# Side-chain edits in a minibinder for an SHS2 domain-containing protein

The target is an SHS2 domain-containing protein from Bacteroidota.

Target sequence: MKVEYLPHTADIRMRITAAHLQELFHVGIIGMGNILKENFCLQDYPFDQKLKIEITASDPTCLLIDFLSEVLSVSCTEKGIFCKVIFIEFTPIKTIAEIYGKHVFGFDEEIKAVTYHEADIFKNNDGHWETMVVFDI

Starting binder: SPLEAILERARELRREDDPDAMRELAREHFRTFREQLAAHPEDAAEQRAQRVEIDREIVDFLMRQR

Predicted starting complex, target first:
């Protein structure tokens, strides 16, 4: 008889809502930032990092996941957490955004990827935009 | 494909334990991803799956760096 324990990928499921689609993206990076370092985006920091990103996608759900994925990648390469975004251009399929963050010396949680699982932006019964976002850790 | 080449490069850099080269790759791979989506939109689902796999390799490695 044999017992074997195989590798298991854990995840974090984040539900976000906002009155406007641009706000949904902003709440998304705040939520991700707070996972990377507990309550980080709840603090009022002077930001010391600024980057511009440009994303085009086929629909707003893919646009959101691709946006969060690039912010995660930048967080890793620049060792920062980004809590603020200013949209230079925003449509349901394209954004040009400036993101603002602060250098960190380490992360509380290691997000490995932002996945497309369960992501589906919809307008809920309150008239707000809503989706799930699933992170691999 | 270009995304497959990036994935193999990320795995190589992980084996070599080369964080500086991995950071350069990380800064580049989203440009390649956007270019591939624009050139071959019919393959978008596959390209997105490849990008997520690339992120797992790059981000897992870089997040463990000091």
């Amino acid at each position: 008889m044999k017992v074997e324990y195989l590798p298991h990928t854990a995840d974090i499921r984040m539900r976000i809502t906002a009155a406007h689609l641009q706000e949904l993206f902003h709440v998304g990076i705040i939520g991700m930032g707070n996972i990377l370092k507990e309550n980080f985006c709840l603090q009022d920091y002077p930001f010391d990092q600024k980057l511009k990103i440009e994303i085009t996608a086929s629909d707003p759900t893919c646009l959101l996941i691709d946006f969060l994925s690039e912010v995660l990648s930048v967080s890793c390469t620049e060792k920062g957490i980004f809590c603020k975004v200013i949209f230079i251009e925003f449509t349901p399929i394209k954004t040009i955004a400036e993101i603002y963050g602060k250098h960190v010396f380490g992360f509380d949680e290691e997000i490995k990827a932002v996945t497309y699982h369960e992501a589906d932006i919809f307008k809920n019964n309150d008239g707000h935009w809503e989706t799930m976002v699933v992170f691999d850790i | 494909s270009p995304l497959e080449a990036i994935l193999e490069r990320a795995r190589e850099l992980r084996r070599e334990d080369d964080p500086d080269a991995m950071r350069e790759l990380a800064r580049e791979h989203f440009r390649t991803f956007r270019e591939q989506l624009a050139a071959h939109p019919e393959d978008a689902a596959e390209q997105r799956a490849q990008r997520v796999e690339i992120d797992r390799e790059i981000v897992d490695f870089l997040m463990r760096q000091r």

All structures and effects on binding are computed, not measured, and reflect how a structure prediction model judges each interface.

## 1. R56W

R56W leaves predicted binding essentially unchanged. The binder's R56, in helix 3, forms a salt bridge with target D136, whereas tryptophan lies against target K112. The new packing may offset the lost charge pair. The starting binder remains the template, the best design so far, on which each mutant is built.

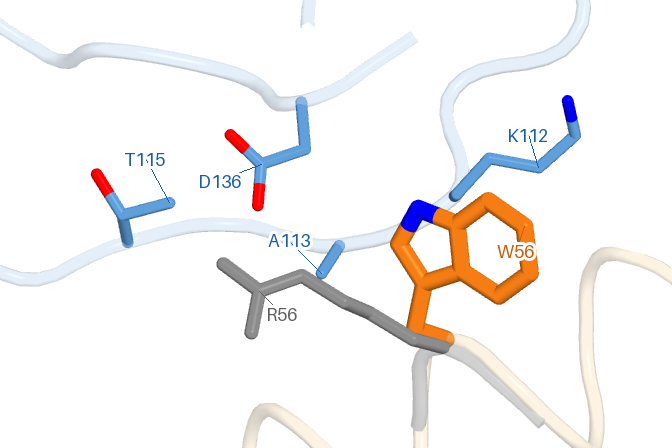
R56W near target K112 and D136, with the old side chain gray, the new one orange and target residues blue. The close-ups each come from a single predicted structure, whose polar contacts are dashed; the text counts only contacts that most of the models share.

## 2. D60S

The D60S mutant is predicted to bind more tightly. In helix 3, the binder's aspartate pairs with target K112 but also sits near the negative E110. Serine still touches K112 and carries no charge, so relief from repulsion plausibly outweighs the lost salt bridge. This mutant becomes the template.

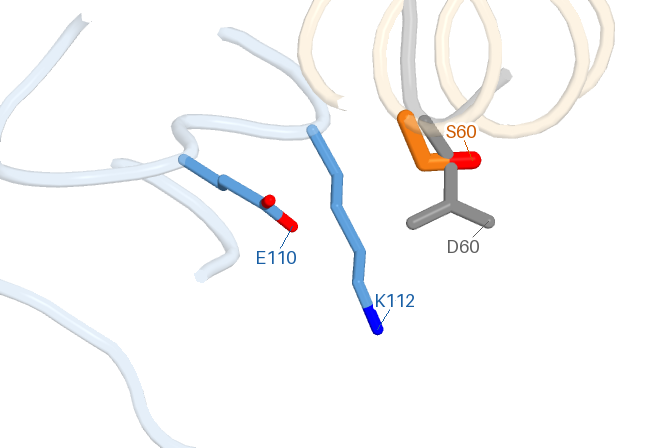
D60S beside target E110 and K112.

## 3. H29V, F30N, F33Y

With H29V, F30N and F33Y, all in helix 2, the modelled interface deteriorates. V29 loses a faint contact with target S73. N30 gives up the ring's packing against target S69 and S73, while hydrogen bonding to the E54 backbone. Y33 adds hydrogen bonds to target D66 and Y116, but binder R48 and R51 lose their salt bridges to D66. That disturbance may matter, although no edit is isolated. The template stands.

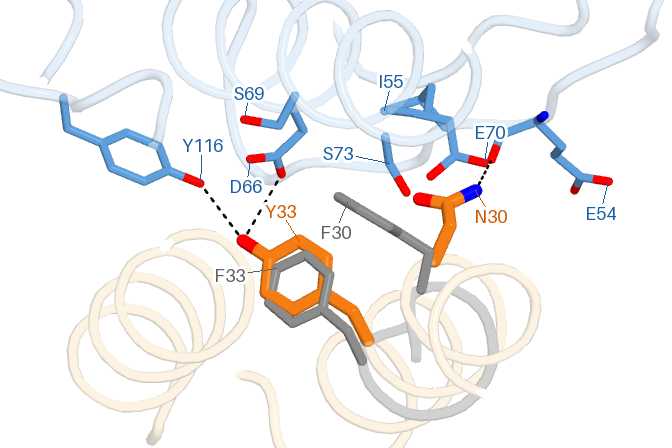
F30N and F33Y near target E54, D66, E70 and Y116.

## 4. M63R

M63R is predicted to bind far more weakly and is discarded. In helix 3, the binder's methionine rests among target L36, C76, F107 and E110. Arginine gains a hydrogen bond to the E109 backbone but loses L36, and neighbouring binder R64 loses its salt bridge to E110. A bulky cation probably suits this partly nonpolar site poorly.

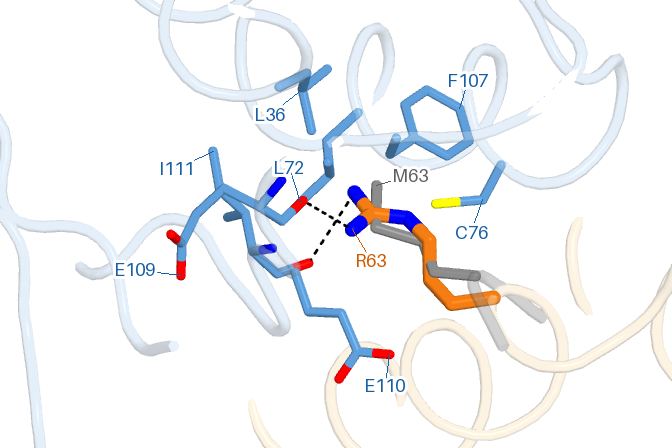
M63R among target L36, C76, F107 and E109.

## 5. R64Q

R64Q makes no appreciable difference to the modelled interface, so the template is retained. At the end of helix 3, the binder's arginine pairs with target E110 but lies near the positive K112. Glutamine keeps touching E110 while shedding both attraction and repulsion, which may roughly cancel.

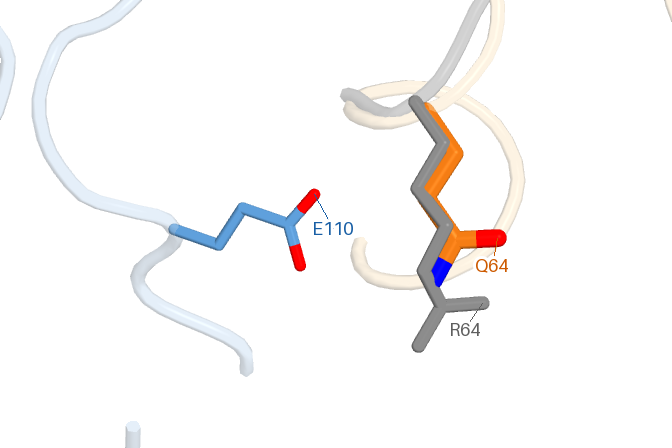
R64Q beside target E110.

## 6. L62M

Predicted binding holds steady with L62M, which is not adopted. Leucine in binder helix 3 sits against target C76, while the more flexible methionine only grazes C76 and K79. Binder R23 gains a hydrogen bond to the target's T77 backbone, perhaps compensating for the looser fit.

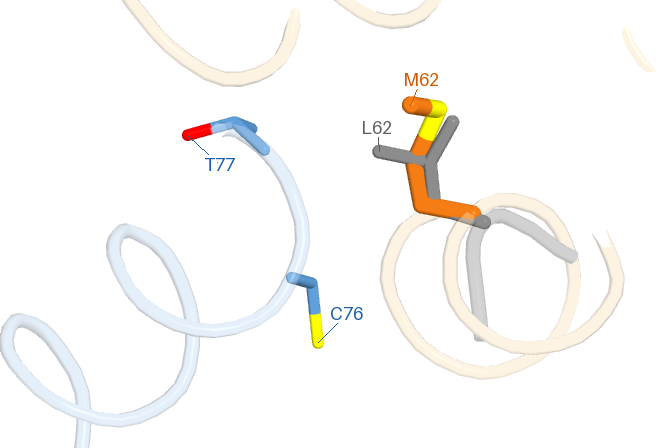
L62M near target C76 and T77.

## 7. F30Q, V59L, M63Q

Together, F30Q, V59L and M63Q improve the modelled interface. Q30 trades broad aromatic contact with target S69, E70 and S73 for a hydrogen bond to S73. In helix 3, L59 keeps target L72 and C76 and reaches S73 in place of K112. Q63 loses target L36 but retains C76, F107 and E110, and hydrogen bonds to the I111 backbone.

A neutral amide can satisfy a backbone group without burying a charge, which may help, but the gain cannot be assigned to one edit. All three enter the template.

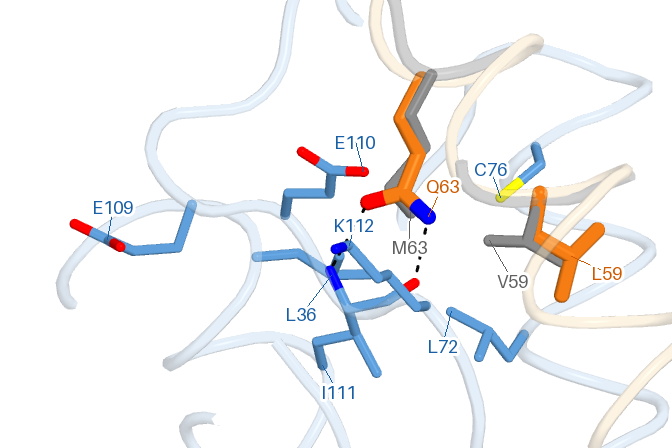
M63Q and V59L among target L72, C76 and I111.

## 8. Q30H, S60D, Q63A

The mutant carrying Q30H, S60D and Q63A is predicted to bind more weakly and is set aside. Binder H30 shifts its hydrogen bond from target S73 to E70, and D60 restores a negative charge while still touching K112. A63 reaches only target E110, abandoning C76, F107 and I111. Emptying that site is a likely cost, as is reversing D60S.

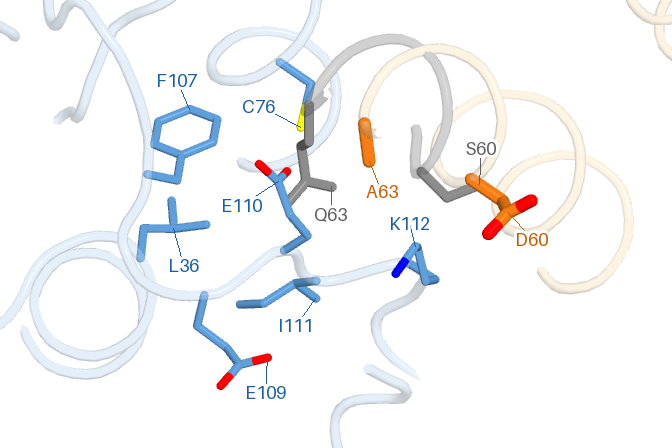
Q63A and S60D near target F107, E110, I111 and K112.

## 9. R48H

With R48H, predicted binding stays level, and the template keeps its arginine. Histidine at this helix 3 position preserves contact with target C62 and Y116 but loses the salt bridge to D66 and the hydrogen bond to Y116. Those polar links appear dispensable here, perhaps because binder R51 still pairs with D66.

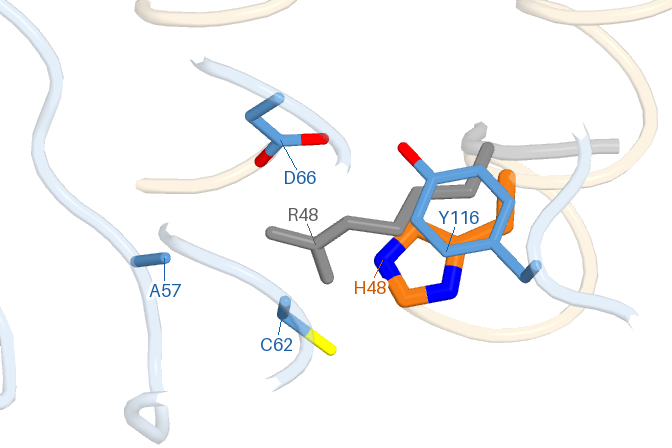
R48H near target C62, D66 and Y116.

## 10. Q30K, R34K, Q63K

The modelled interface deteriorates sharply with Q30K, R34K and Q63K, and the template stays. K30 loses the hydrogen bond to target S73. K34, in helix 2, keeps the salt bridge to target E70 and bonds to the E54 backbone. K63 preserves the hydrogen bond to target I111, but binder R64 no longer pairs with E110. The resemblance to M63R suggests that a cation at 63 contributes to the decline.

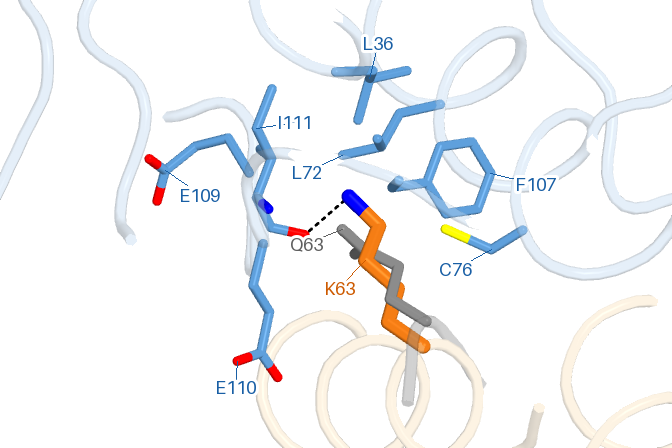
Q63K among target C76, F107, E110 and I111.

## 11. Q30T, L37H, V52I

Weaker binding is predicted for Q30T, L37H and V52I, which are not kept. The shorter T30 leaves target S73 and touches E70. H37, in helix 2, skims the region around target T56, much as leucine does. In helix 3, I52 adds target A113 to valine's contact with Y116. Losing S73 could be responsible, but the edits cannot be separated.

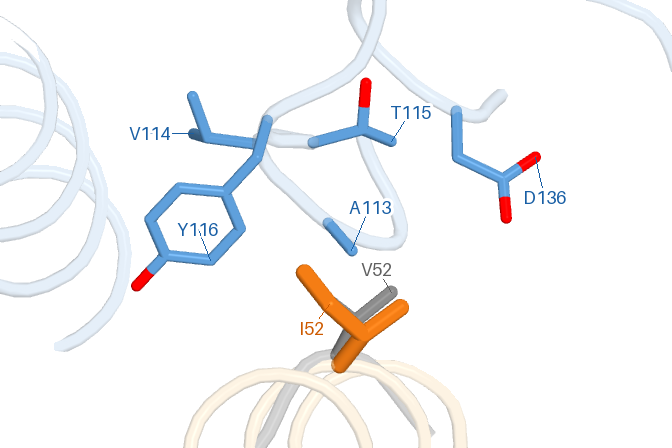
V52I near target A113 and Y116.

## 12. R27M

R27M has a negligible effect on predicted binding. In binder helix 2, arginine's salt bridge to target E78 gives way to methionine's slight contact with T77, while binder R23 bonds to the T77 backbone. The charge pair seems expendable, as solvent-exposed ones often are. The template is unchanged.

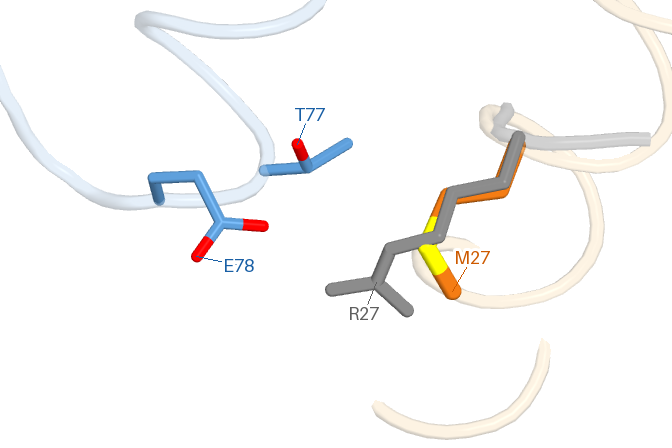
R27M beside target T77 and E78.

## 13. R48L, R56H, L62N

R48L, R56H and L62N give a mutant predicted to bind much more weakly, and it is dropped. The model cannot place it reliably, so its contacts are unknown. In the template, these helix 3 residues provide salt bridges to target D66 (R48) and D136 (R56), and packing against C76 and T77 (L62). Each position tolerates a different single edit, so either these particular side chains or the accumulated losses may be at fault.

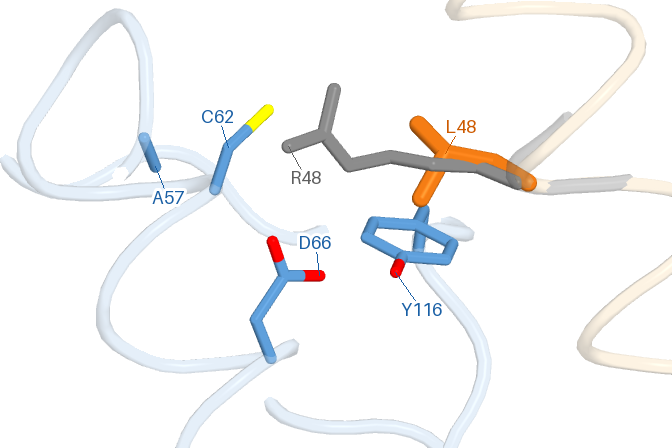
R48L near target C62, D66 and Y116, with the mutant superimposed on the template's pose.

## 14. R34N, L59E, Q63L

R34N, L59E and Q63L cause a large deterioration in the modelled interface and are not carried forward. Binder N34 forfeits the salt bridge to target E70. E59 puts a carboxylate against the largely nonpolar target L72 and C76, where shedding water is probably costly. L63 keeps glutamine's neighbours, but its side chain cannot hydrogen bond to target I111. Any of these changes may contribute.

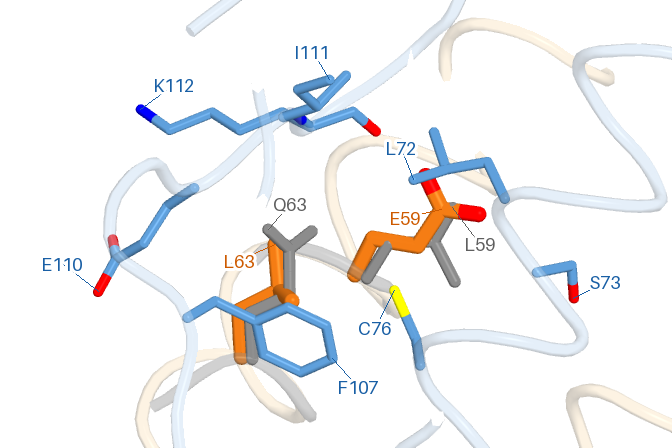
Q63L and L59E among target L72, C76, F107 and I111.

## 15. R34K

On its own, R34K is predicted to bind more tightly and becomes the template. Lysine retains the salt bridge to target E70 and adds a hydrogen bond to the E54 backbone, while binder F33 gains contact with D66. The compact ammonium group may fit better, although arginine also reaches E54 in some earlier designs. This result points to the other edits as the cause of the decline in mutant 10.

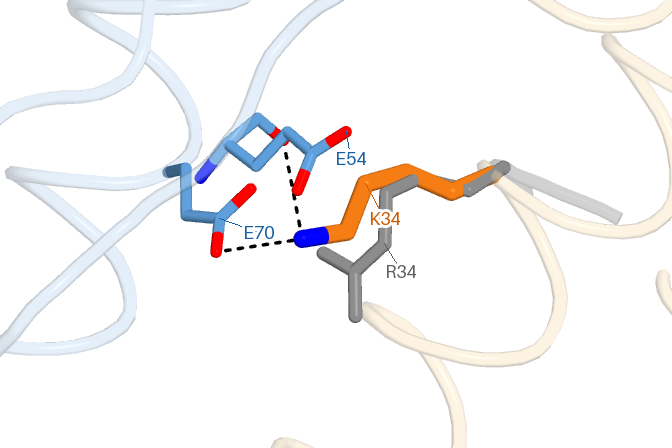
R34K with target E54 and E70.

## 16. R27P, Q30F, E53V

The modelled interface is about equally good with R27P, Q30F and E53V, so the template stands. Binder P27 loses the salt bridge to target E78, and F30 exchanges the S73 hydrogen bond for packing across S69, E70 and S73. Position 53, in helix 3, has no consistent target contact either way. Glutamine at 30 thus appears replaceable, though opposing effects could be hidden.

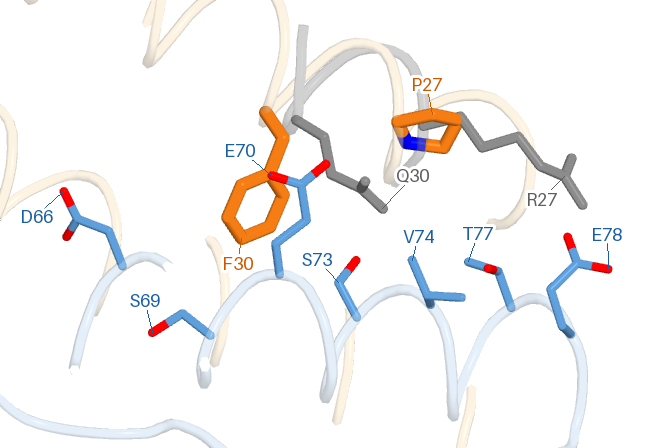
Q30F and R27P near target S69, E70, S73 and E78.

## 17. L37I

L37I leaves predicted binding about where it is and is not adopted. The binder's leucine only brushes target T56 and D66, and isoleucine makes no lasting contact, so there is probably little to lose.

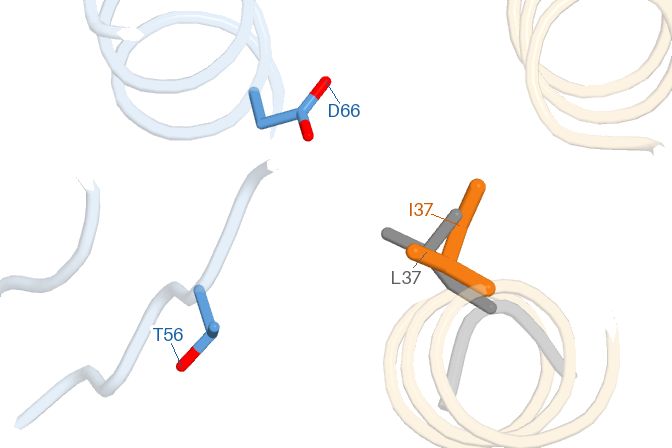
L37I near target T56 and D66.

## What the target wants from a binder

The best design is mutant 15, carrying F30Q, R34K, V59L, D60S and M63Q. Its interface is modelled with confidence, and it is predicted to bind far more tightly than the starting binder.

Final binder: SPLEAILERARELRREDDPDAMRELAREHQRTFKEQLAAHPEDAAEQRAQRVEIDREILSFLQRQR

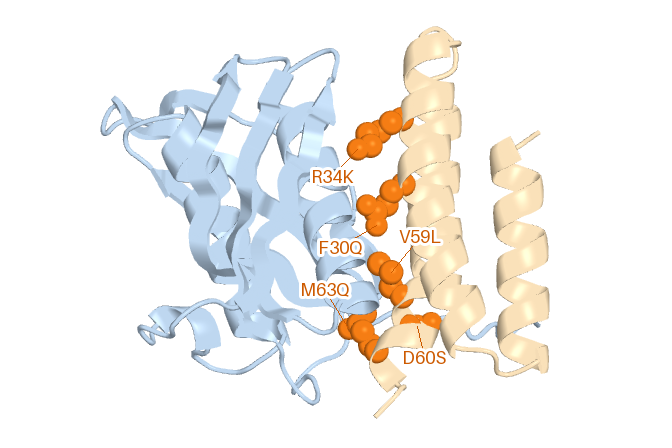
The final complex, with the target pale blue, the binder pale orange and side chains that differ from the start as orange spheres.

The predictions favor a binder whose helix 3 covers the target's L72, C76 and F107. This calls for nonpolar side chains at binder positions 59 and 62, and a long, neutral one at 63, where glutamine also engages the I111 backbone. The preference for L59 and Q63 rests on combined edits. The clearest individual gains are a small, uncharged serine at 60, by target E110 and K112, and lysine at 34, linking target E70 and E54.

At binder position 30, glutamine or phenylalanine serves against target S73. Binder R48, R51 and V52 cover the target's D66 and Y116 region. The salt bridges from binder R27, R48, R56 and R64 each appear dispensable singly.

The predictions argue against arginine at 63, aspartate at 60 and stripping several helix 3 contacts at once. Lysine or alanine at 63 and glutamate at 59 also look unfavorable, though they appear only alongside other edits.